# A nanobody against a YugN-like family protein

## The starting design and its footprint

The target is a YugN-like family protein, or possibly one domain of it: MRFEATEFESLKVDLNRLDDIMESHGLVRAGQWDYERVTYDRKFEIREGIFYLRIQGLAVEGDVGKHDAVIQLMTPLLGKHYYPHGVEYGEGEEFPKHLVTSCEKLLADVKKDATNFAW

The starting nanobody is: QVQLQESGGGLVQAGGSLRLSCAASAALSDFLSVGWYRQAPGKERAAAAAAYSDGGTRAADSVKGRFTISRDNAKNTVYLQMNSLKPEDTAVYYCAALSSSRSRHDYWGQGTQVTVSS

In silico complex, binder last:
Amino acid sequence: MRFEATEFESLKVDLNRLDDIMESHGLVRAGQWDYERVTYDRKFEIREGIFYLRIQGLAVEGDVGKHDAVIQLMTPLLGKHYYPHGVEYGEGEEFPKHLVTSCEKLLADVKKDATNFAW
Amino acid sequence: QVQLQESGGGLVQAGGSLRLSCAASAALSDFLSVGWYRQAPGKERAAAAAAYSDGGTRAADSVKGRFTISRDNAKNTVYLQMNSLKPEDTAVYYCAALSSSRSRHDYWGQGTQVTVSS
Repeated sequence: MRFEATEFESLKVDLNRLDDIMESHGLVRAGQWDYERVTYDRKFEIREGIFYLRIQGLAVEGDVGKHDAVIQLMTPLLGKHYYPHGVEYGEGEEFPKHLVTSCEKLLADVKKDATNFAW
Repeated sequence: QVQLQESGGGLVQAGGSLRLSCAASAALSDFLSVGWYRQAPGKERAAAAAAYSDGGTRAADSVKGRFTISRDNAKNTVYLQMNSLKPEDTAVYYCAALSSSRSRHDYWGQGTQVTVSS
């Protein structure tokens, strides 16, 4: 599922600021080391399964290995974990309404915080 | 707990200069970054300039070449030298610091008003 209404792609934020913002909302750095991309995930373990909210960003100045990199955010994703296959972020997946509502509120709060530091 | 105190704001004519100061209650080496953020009336707060722990600096495109951020480690103070001021630079200017400590990640000053008359 994609959260296109959030308009996260308009935001550019220093990597260190972004790490702090995401941590305060329970998102942790995920994925392999990459000089170009950062990934933040929040895990949800609920009756309907295991789900991940994913927010990614691309370095538009500097690189991810430097404290002064500037990250442009990407459209947030919600995916369901299918053991042992991993997380599916594709179209056609249905998500519990209460989970989607919780993610929308969380993303609005993240956007508010990120906007205060945007370039 | 860190405290940040801004000073140096005021009223200035277009084309003029101001120097903002941000005095920290802790050593500047305790921060990953210290920066200036501004909020114009009816607008979102946005980054104006930042200084990083590696000695690097950054300025927003709208102020590049006019604003210079610098630091005085002996006084635990970060400066924003603002030259060639324009009416669109009118805003409340906030100092904010990102701690290198794992216990507290950011600190904000109370802000200082800069008003640029045409």

Residues are numbered sequentially along each chain, not by an antibody scheme. All structures and binding outcomes here are computed, and none has been checked by experiment.

The nanobody's framework lies against the target's C-terminal end. Binder Y37, E44, R45 and W108 cover target T115 to F117, while binder A47 pairs backbones with target A118 and joins binder A50 and A60 around target W119. CDR2 faces the target's acidic D14, E61 and D68, and CDR1 and CDR3 meet its helix at N16, R17 and D20. Mutations are always in the binder, and each mutant is built on the best design so far, called the working design.

## CDR2, the acidic patch and the target helix

The first mutant is Y52->N/D54->Y/R58->Y/H105->K. Y52 hydrogen-bonds to target D14, D54 sits near the like-charged target D68, R58 forms a salt bridge with target E61, and H105 has no stable contact. According to the structural model, the set greatly decreases binding. No reliable pose emerges. Losing the Y52 and R58 contacts is a plausible cause, though the mutations cannot be separated.

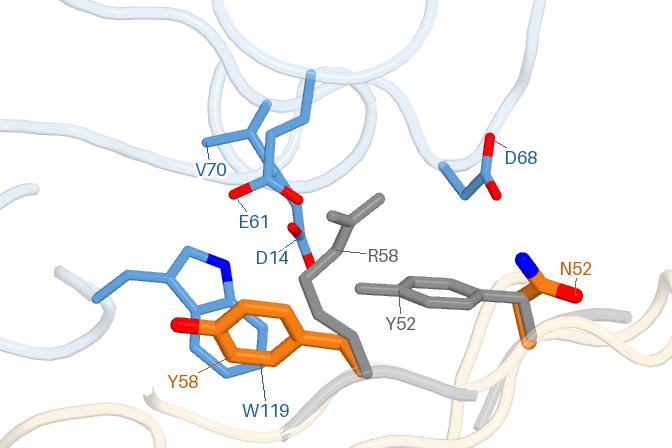
R58->Y and Y52->N overlaid on the earlier pose near target D14, E61 and D68, with old side chains gray, new ones orange and target residues blue. Throughout, dashed lines are the polar contacts of just the one model drawn; a bond that most other predictions lack is treated as absent in the text.

D106->R reverses a charge that pairs with target R17 but also lies near target D20. Carrying it, the binder is predicted to be severely impaired, and its placement is uncertain. An arginine here may repel target R17.

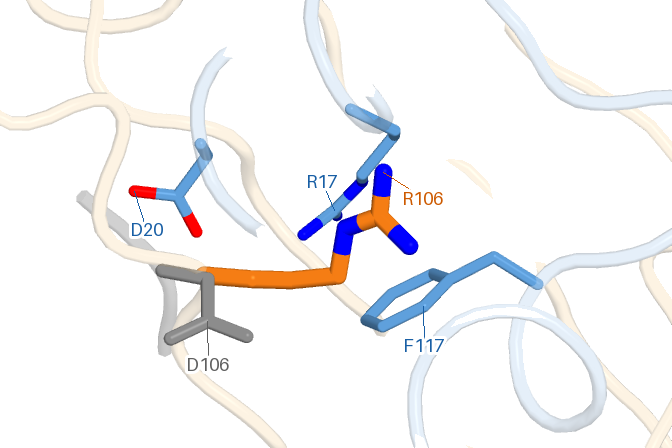
D106->R overlaid on the earlier pose, with target R17, D20 and F117.

L32->N/Y52->R/D54->Y/L98->D changes the same CDR2 pair, Y52 and D54, plus two leucines: L32 rests on target N16, and L98 on target N16, R17 and D20. Predicted binding worsens sharply, with no settled pose. Polar replacements may spoil the leucines' packing, but no single mutation can be blamed.

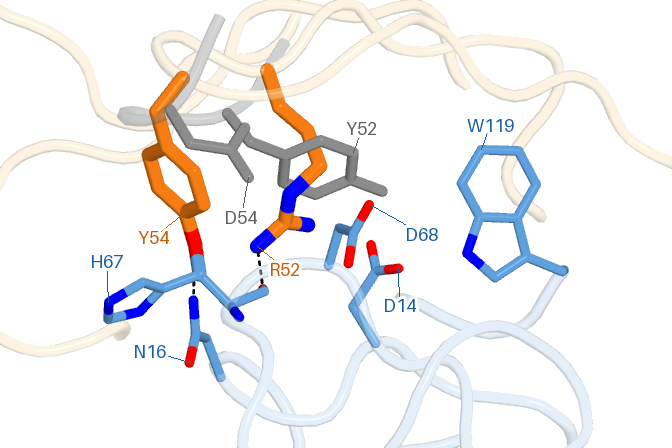
Y52->R and D54->Y with target D14, H67 and D68.

A97->E replaces a CDR3 alanine that only grazes target R17. The mutant's computed affinity is higher than the starting design's, and it becomes the working design. E97 makes a backbone hydrogen bond with target R17, while binder D106 loses both its salt bridge to that arginine and its unfavorable approach to target D20. The D106 bridge thus seems dispensable, and an acid at 97 may simply be better placed near the positive charge.

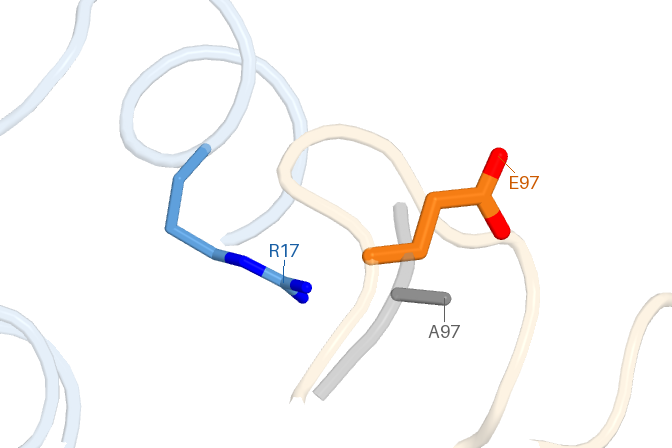
A97->E beside target R17.

Y52->K removes the ring that packs against and hydrogen-bonds to target D14. Next to the working design, this mutant is predicted to bind far worse, and it finds no dependable pose. Lysine would complement the aspartate's charge, so the tyrosine's shape and hydroxyl probably matter more.

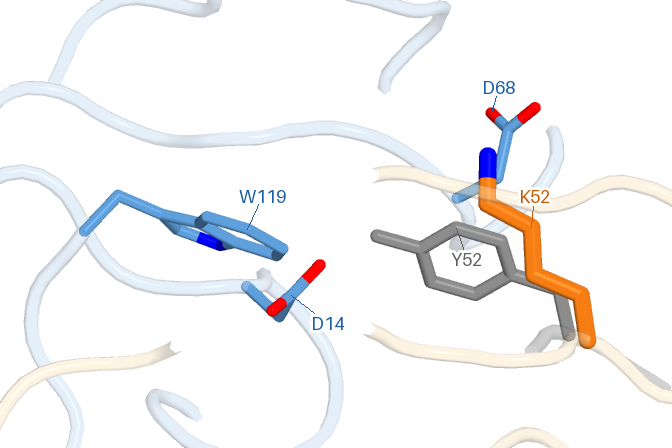
Y52->K overlaid on the earlier pose, with target D14, D68 and W119.

## CDR3 and CDR1 along the helix

R104->L changes a CDR3 residue with no consistent target contact. Modelled binding comes out much weaker, with no clear docking position. The contacts do not explain this, though a positive charge may suit the nearby acidic helix face.

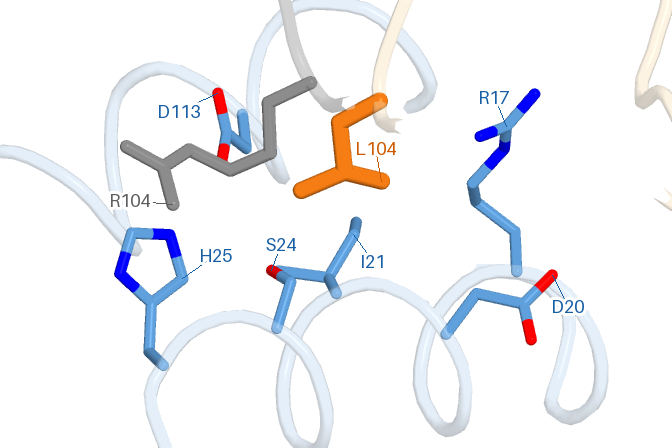
R104->L with target R17, D20 and S24.

S99->Y enlarges a serine that brushes target N16, R17 and D20. The model has it strongly decreasing binding and cannot place the binder with confidence. There may be no room for a ring so close to the helix.

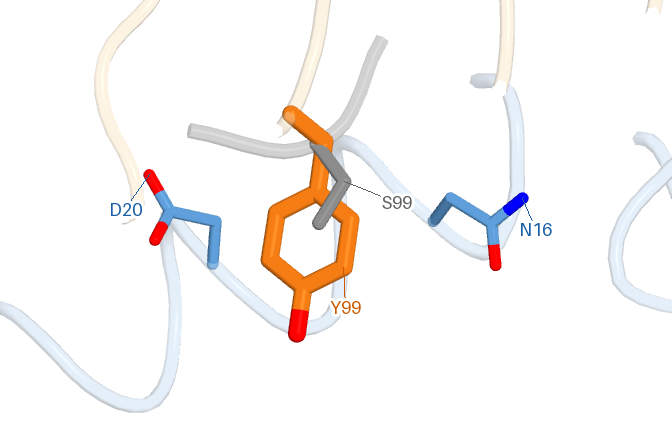
S99->Y beside target N16 and D20.

L32->I alters a CDR1 leucine that, in the working design, no longer touches the target steadily. Carrying it, the binder is improved in predicted binding, and the mutation is kept. I32 packs against target N16. In CDR3, S103 gains a hydrogen bond to target D20, and H105 settles against target D113 and F117. The β-branched side chain may steady CDR1 and, indirectly, the neighboring loop.

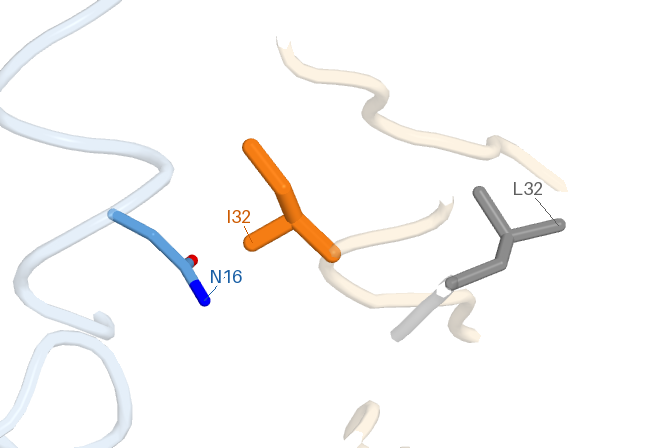
L32->I beside target N16.

S33->Q lengthens a residue that just reaches target N16. Predicted binding holds, and the working design stays as it is. Q33 hydrogen-bonds to target D14 and N16, and CDR2 picks up contacts with target H67, but binder S103 loses its bond to target D20. The gains and losses may cancel.

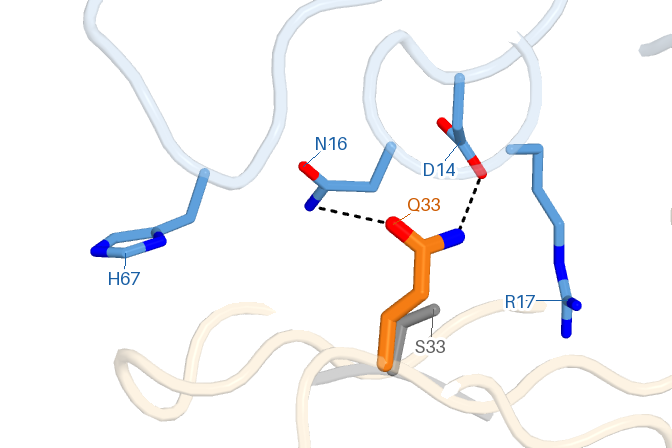
S33->Q with target D14, N16 and H67.

## The surfaces facing target D14, D20 and W119

A50->T/R58->E/S103->K/H105->Y spans two loops. A50 packs on target W119, R58 now forms salt bridges with target D14 and E61, and S103 and H105 both hydrogen-bond to target D20. The mutant's computed affinity is far lower, and no convincing pose appears. A glutamate at 58 facing the acidic patch is a likely culprit, although it is not tested alone.

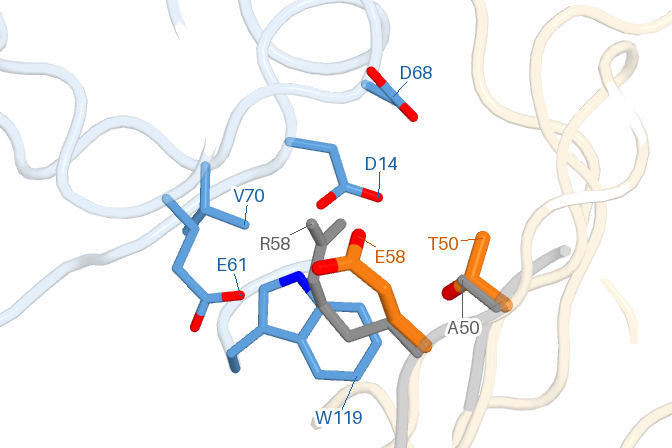
R58->E and A50->T overlaid on the earlier pose, with target D14, E61 and W119.

G35->N adds a side chain where the glycine has no lasting target contact. Next to the working design, the mutant is expected to bind much worse. N35 does hydrogen-bond to target D14, and binder S53 to target H67, but CDR3 loses its S103 bond to target D20 and its H105 contact with target D113. Accommodating a side chain here may shift the binder.

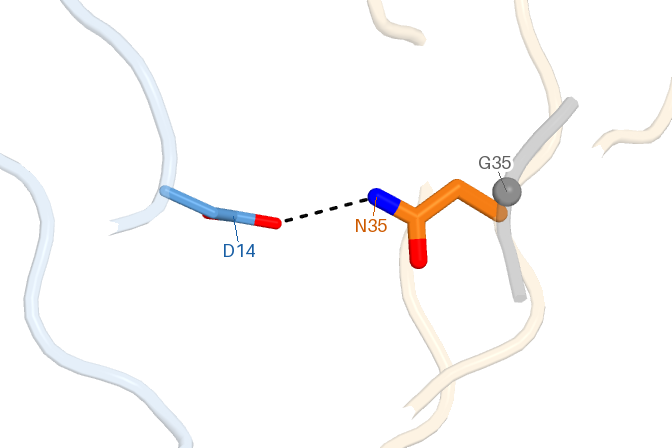
G35->N beside target D14.

I32->T/Y52->A/A59->M/S103->T changes the residues touching target N16, D14, W119 (only faintly) and D20, respectively. Modelled binding comes out far weaker, without a trustworthy pose. This fits a need for tyrosine at 52, but the other mutations may contribute.

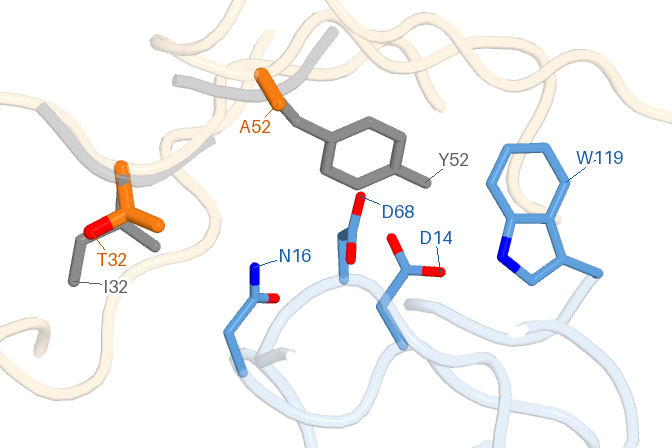
Y52->A and I32->T overlaid on the earlier pose, with target D14, N16 and D68.

H105->T removes a histidine that hydrogen-bonds to target D20 and S24 and packs on target I21, D113 and F117. According to the model, it leaves binding essentially unaffected, and the working design keeps H105. T105 makes no stable contact, and the contacts of binder R45 with target N16's C-terminal counterpart, N116, and of binder S103 with target D20 also go. The histidine apparently contributes less than its contacts suggest.

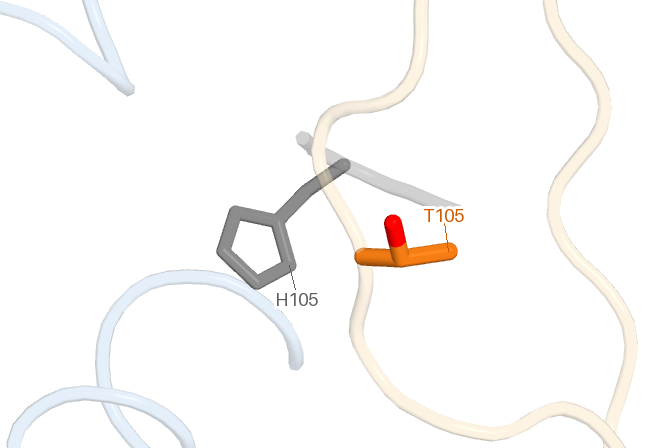
H105->T, with the old binder overlaid on the new pose and no target residue close enough to draw.

S33->M/E97->A/R104->V/H105->T pairs that same histidine swap with changes to residues that lightly touch target N16, R17 and D20, respectively. Carrying these, the binder is predicted to be heavily impaired, with no well-defined pose. Undoing A97->E and replacing R104 are both plausible causes, given the single mutants.

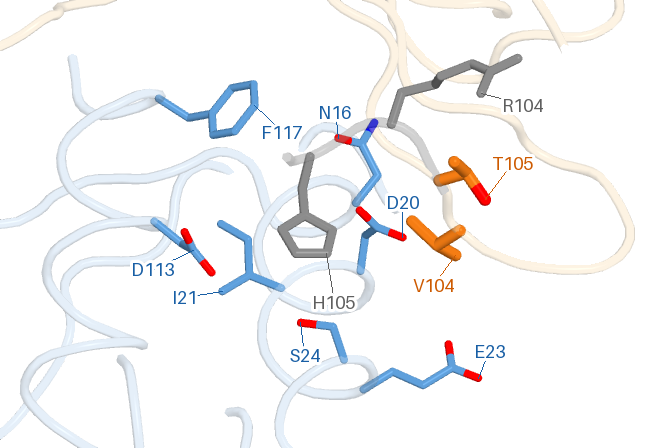
H105->T and R104->V overlaid on the earlier pose, with target D20, S24 and F117.

G35->N/A50->L/S103->T/R104->Y alters the contact-free G35, A50 on target W119, and S103 and R104 beside target D20. Predicted binding worsens greatly, and the pose is unresolved. G35->N is damaging alone and may be enough, so little can be concluded about leucine at 50.

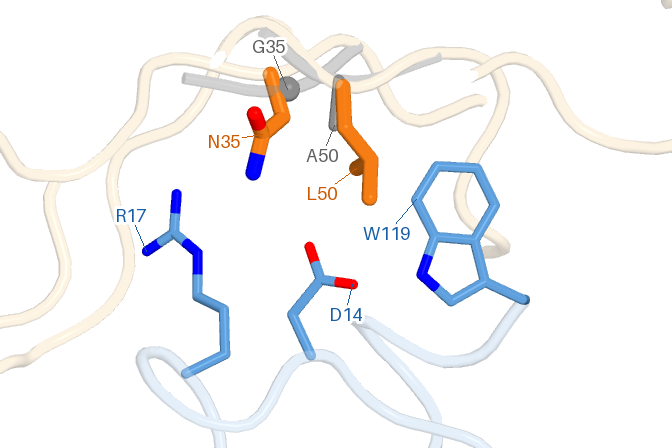
A50->L and G35->N overlaid on the earlier pose, with target D14, R17 and W119.

## CDR1, CDR2 and the tryptophan site

A50->R puts a long, charged side chain in place of the methyl group touching target W119. The mutant's computed affinity is much lower, with no credible pose. Arginine is probably too large and polar to fit against the indole ring.

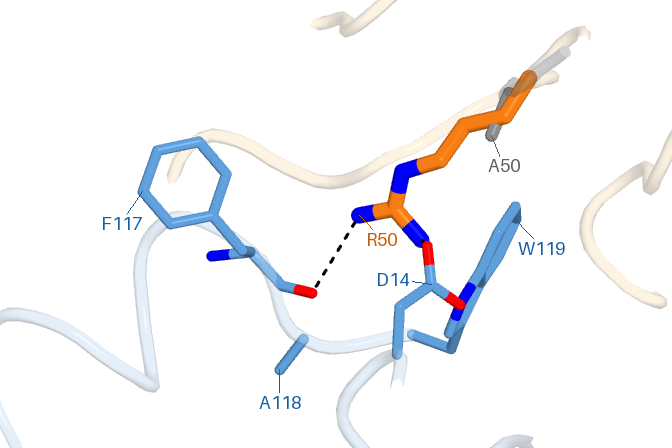
A50->R with target D14, F117 and W119.

D30->S/S33->D/E97->A/H105->T changes D30, which has no steady contact, S33 and E97, which skim target N16 and R17, and H105 on the helix. Next to the working design, the mutant is predicted to bind far worse. D33 forms a salt bridge with target R17 but sits near the like-charged target D14. S30 and T105 make no stable contact, A97 barely reaches target R17, and binder W108 loses target N116. Repulsion at 33 and the loss of E97 could both contribute.

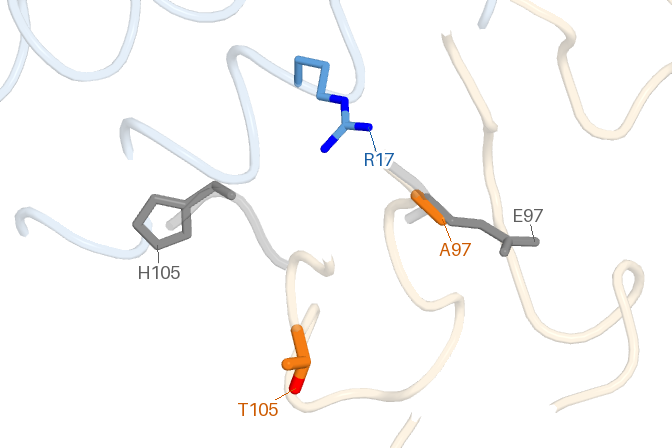
H105->T and E97->A near target R17, with the old binder overlaid on the new pose.

G35->W replaces the contact-free glycine with the largest side chain. Modelled binding comes out much weaker, and no firm pose is found. Together with G35->N, this suggests that the position has little spare room.

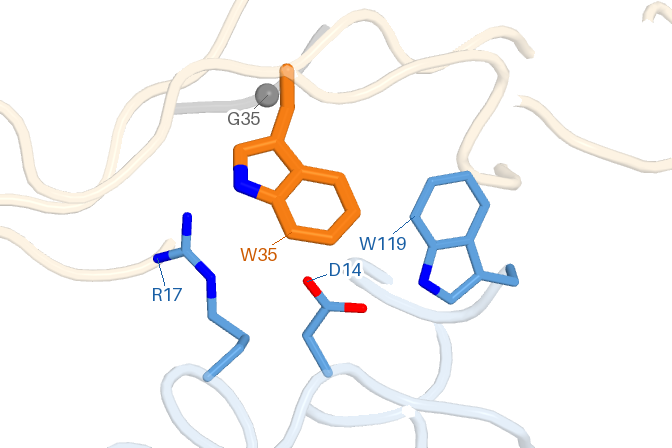
G35->W with target D14, R17 and W119.

S33->Q/A50->V/S53->D/H105->T changes S33 near target N16, A50 on target W119, S53, which has no steady contact, and H105 on the helix. According to the model, the set increases binding, and it becomes the working design. Q33 hydrogen-bonds to target D14, V50 packs on target W119 and D53 hydrogen-bonds to target H67, while T105 has no stable contact. Binder D54 trades its approach to target D68 for packing on target H67, and binder E97 regains its bond with target R17. S33->Q and H105->T are neutral alone, so snugger packing by V50 or the new D53 bond may explain the gain, but neither is isolated.

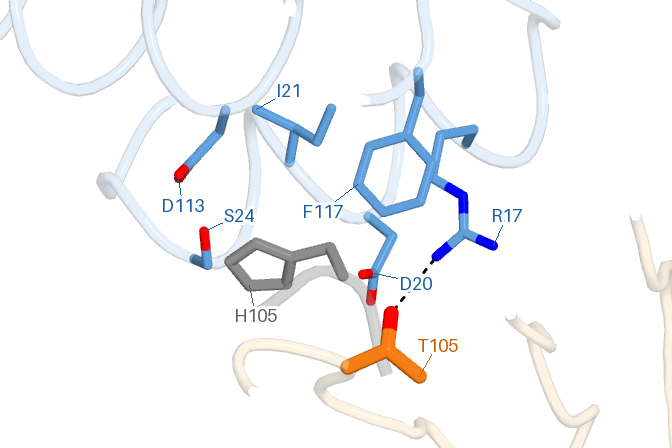
H105->T with target D20, S24 and F117.

## The assembled interface

The best design overall carries L32->I/S33->Q/A50->V/S53->D/A97->E/H105->T. It is predicted to bind far better than the starting design, with a confidently modelled interface.

Its sequence is: QVQLQESGGGLVQAGGSLRLSCAASAALSDFIQVGWYRQAPGKERAAAAVAYDDGGTRAADSVKGRFTISRDNAKNTVYLQMNSLKPEDTAVYYCAELSSSRSRTDYWGQGTQVTVSS

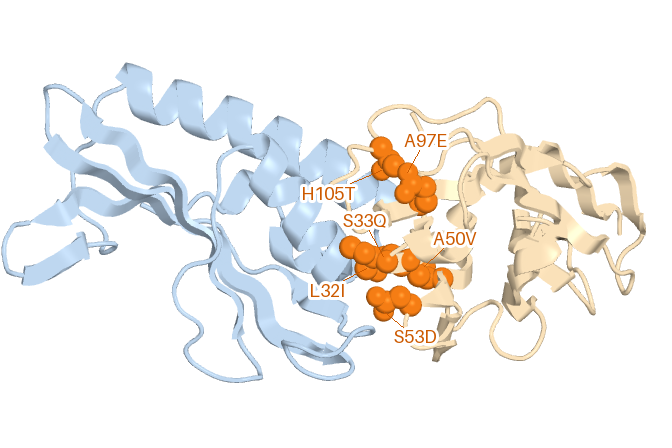
The final complex, with the target pale blue, the binder pale orange and side chains that differ from the start as orange spheres.

## What the target wants

At the target's C-terminal end, the predictions favor aromatic binder residues Y37 and W108 against target F117, and small nonpolar ones (A47, V50 and A60) around target W119. These framework contacts persist, though only position 50 in this group is varied.

At the acidic patch, they favor binder Y52 and probably R58, which in the final design forms salt bridges with target E61 and D68. Binder Q33 and D53 supply hydrogen bonds to target D14 and H67, although their individual value is unproven.

Along the helix, they favor branched nonpolar side chains at binder 32 and probably 98, and glutamate at 97 near target R17. Binder R102 and R104 end up paired with target E23 and D20, while position 105 accepts histidine or threonine.

The predictions argue against adding a side chain at binder 35, a ring at 99, arginine at 50 or 106, and replacing Y52 or R104. A new hydrogen bond does not by itself signal better predicted binding, since contacts elsewhere can be lost with it.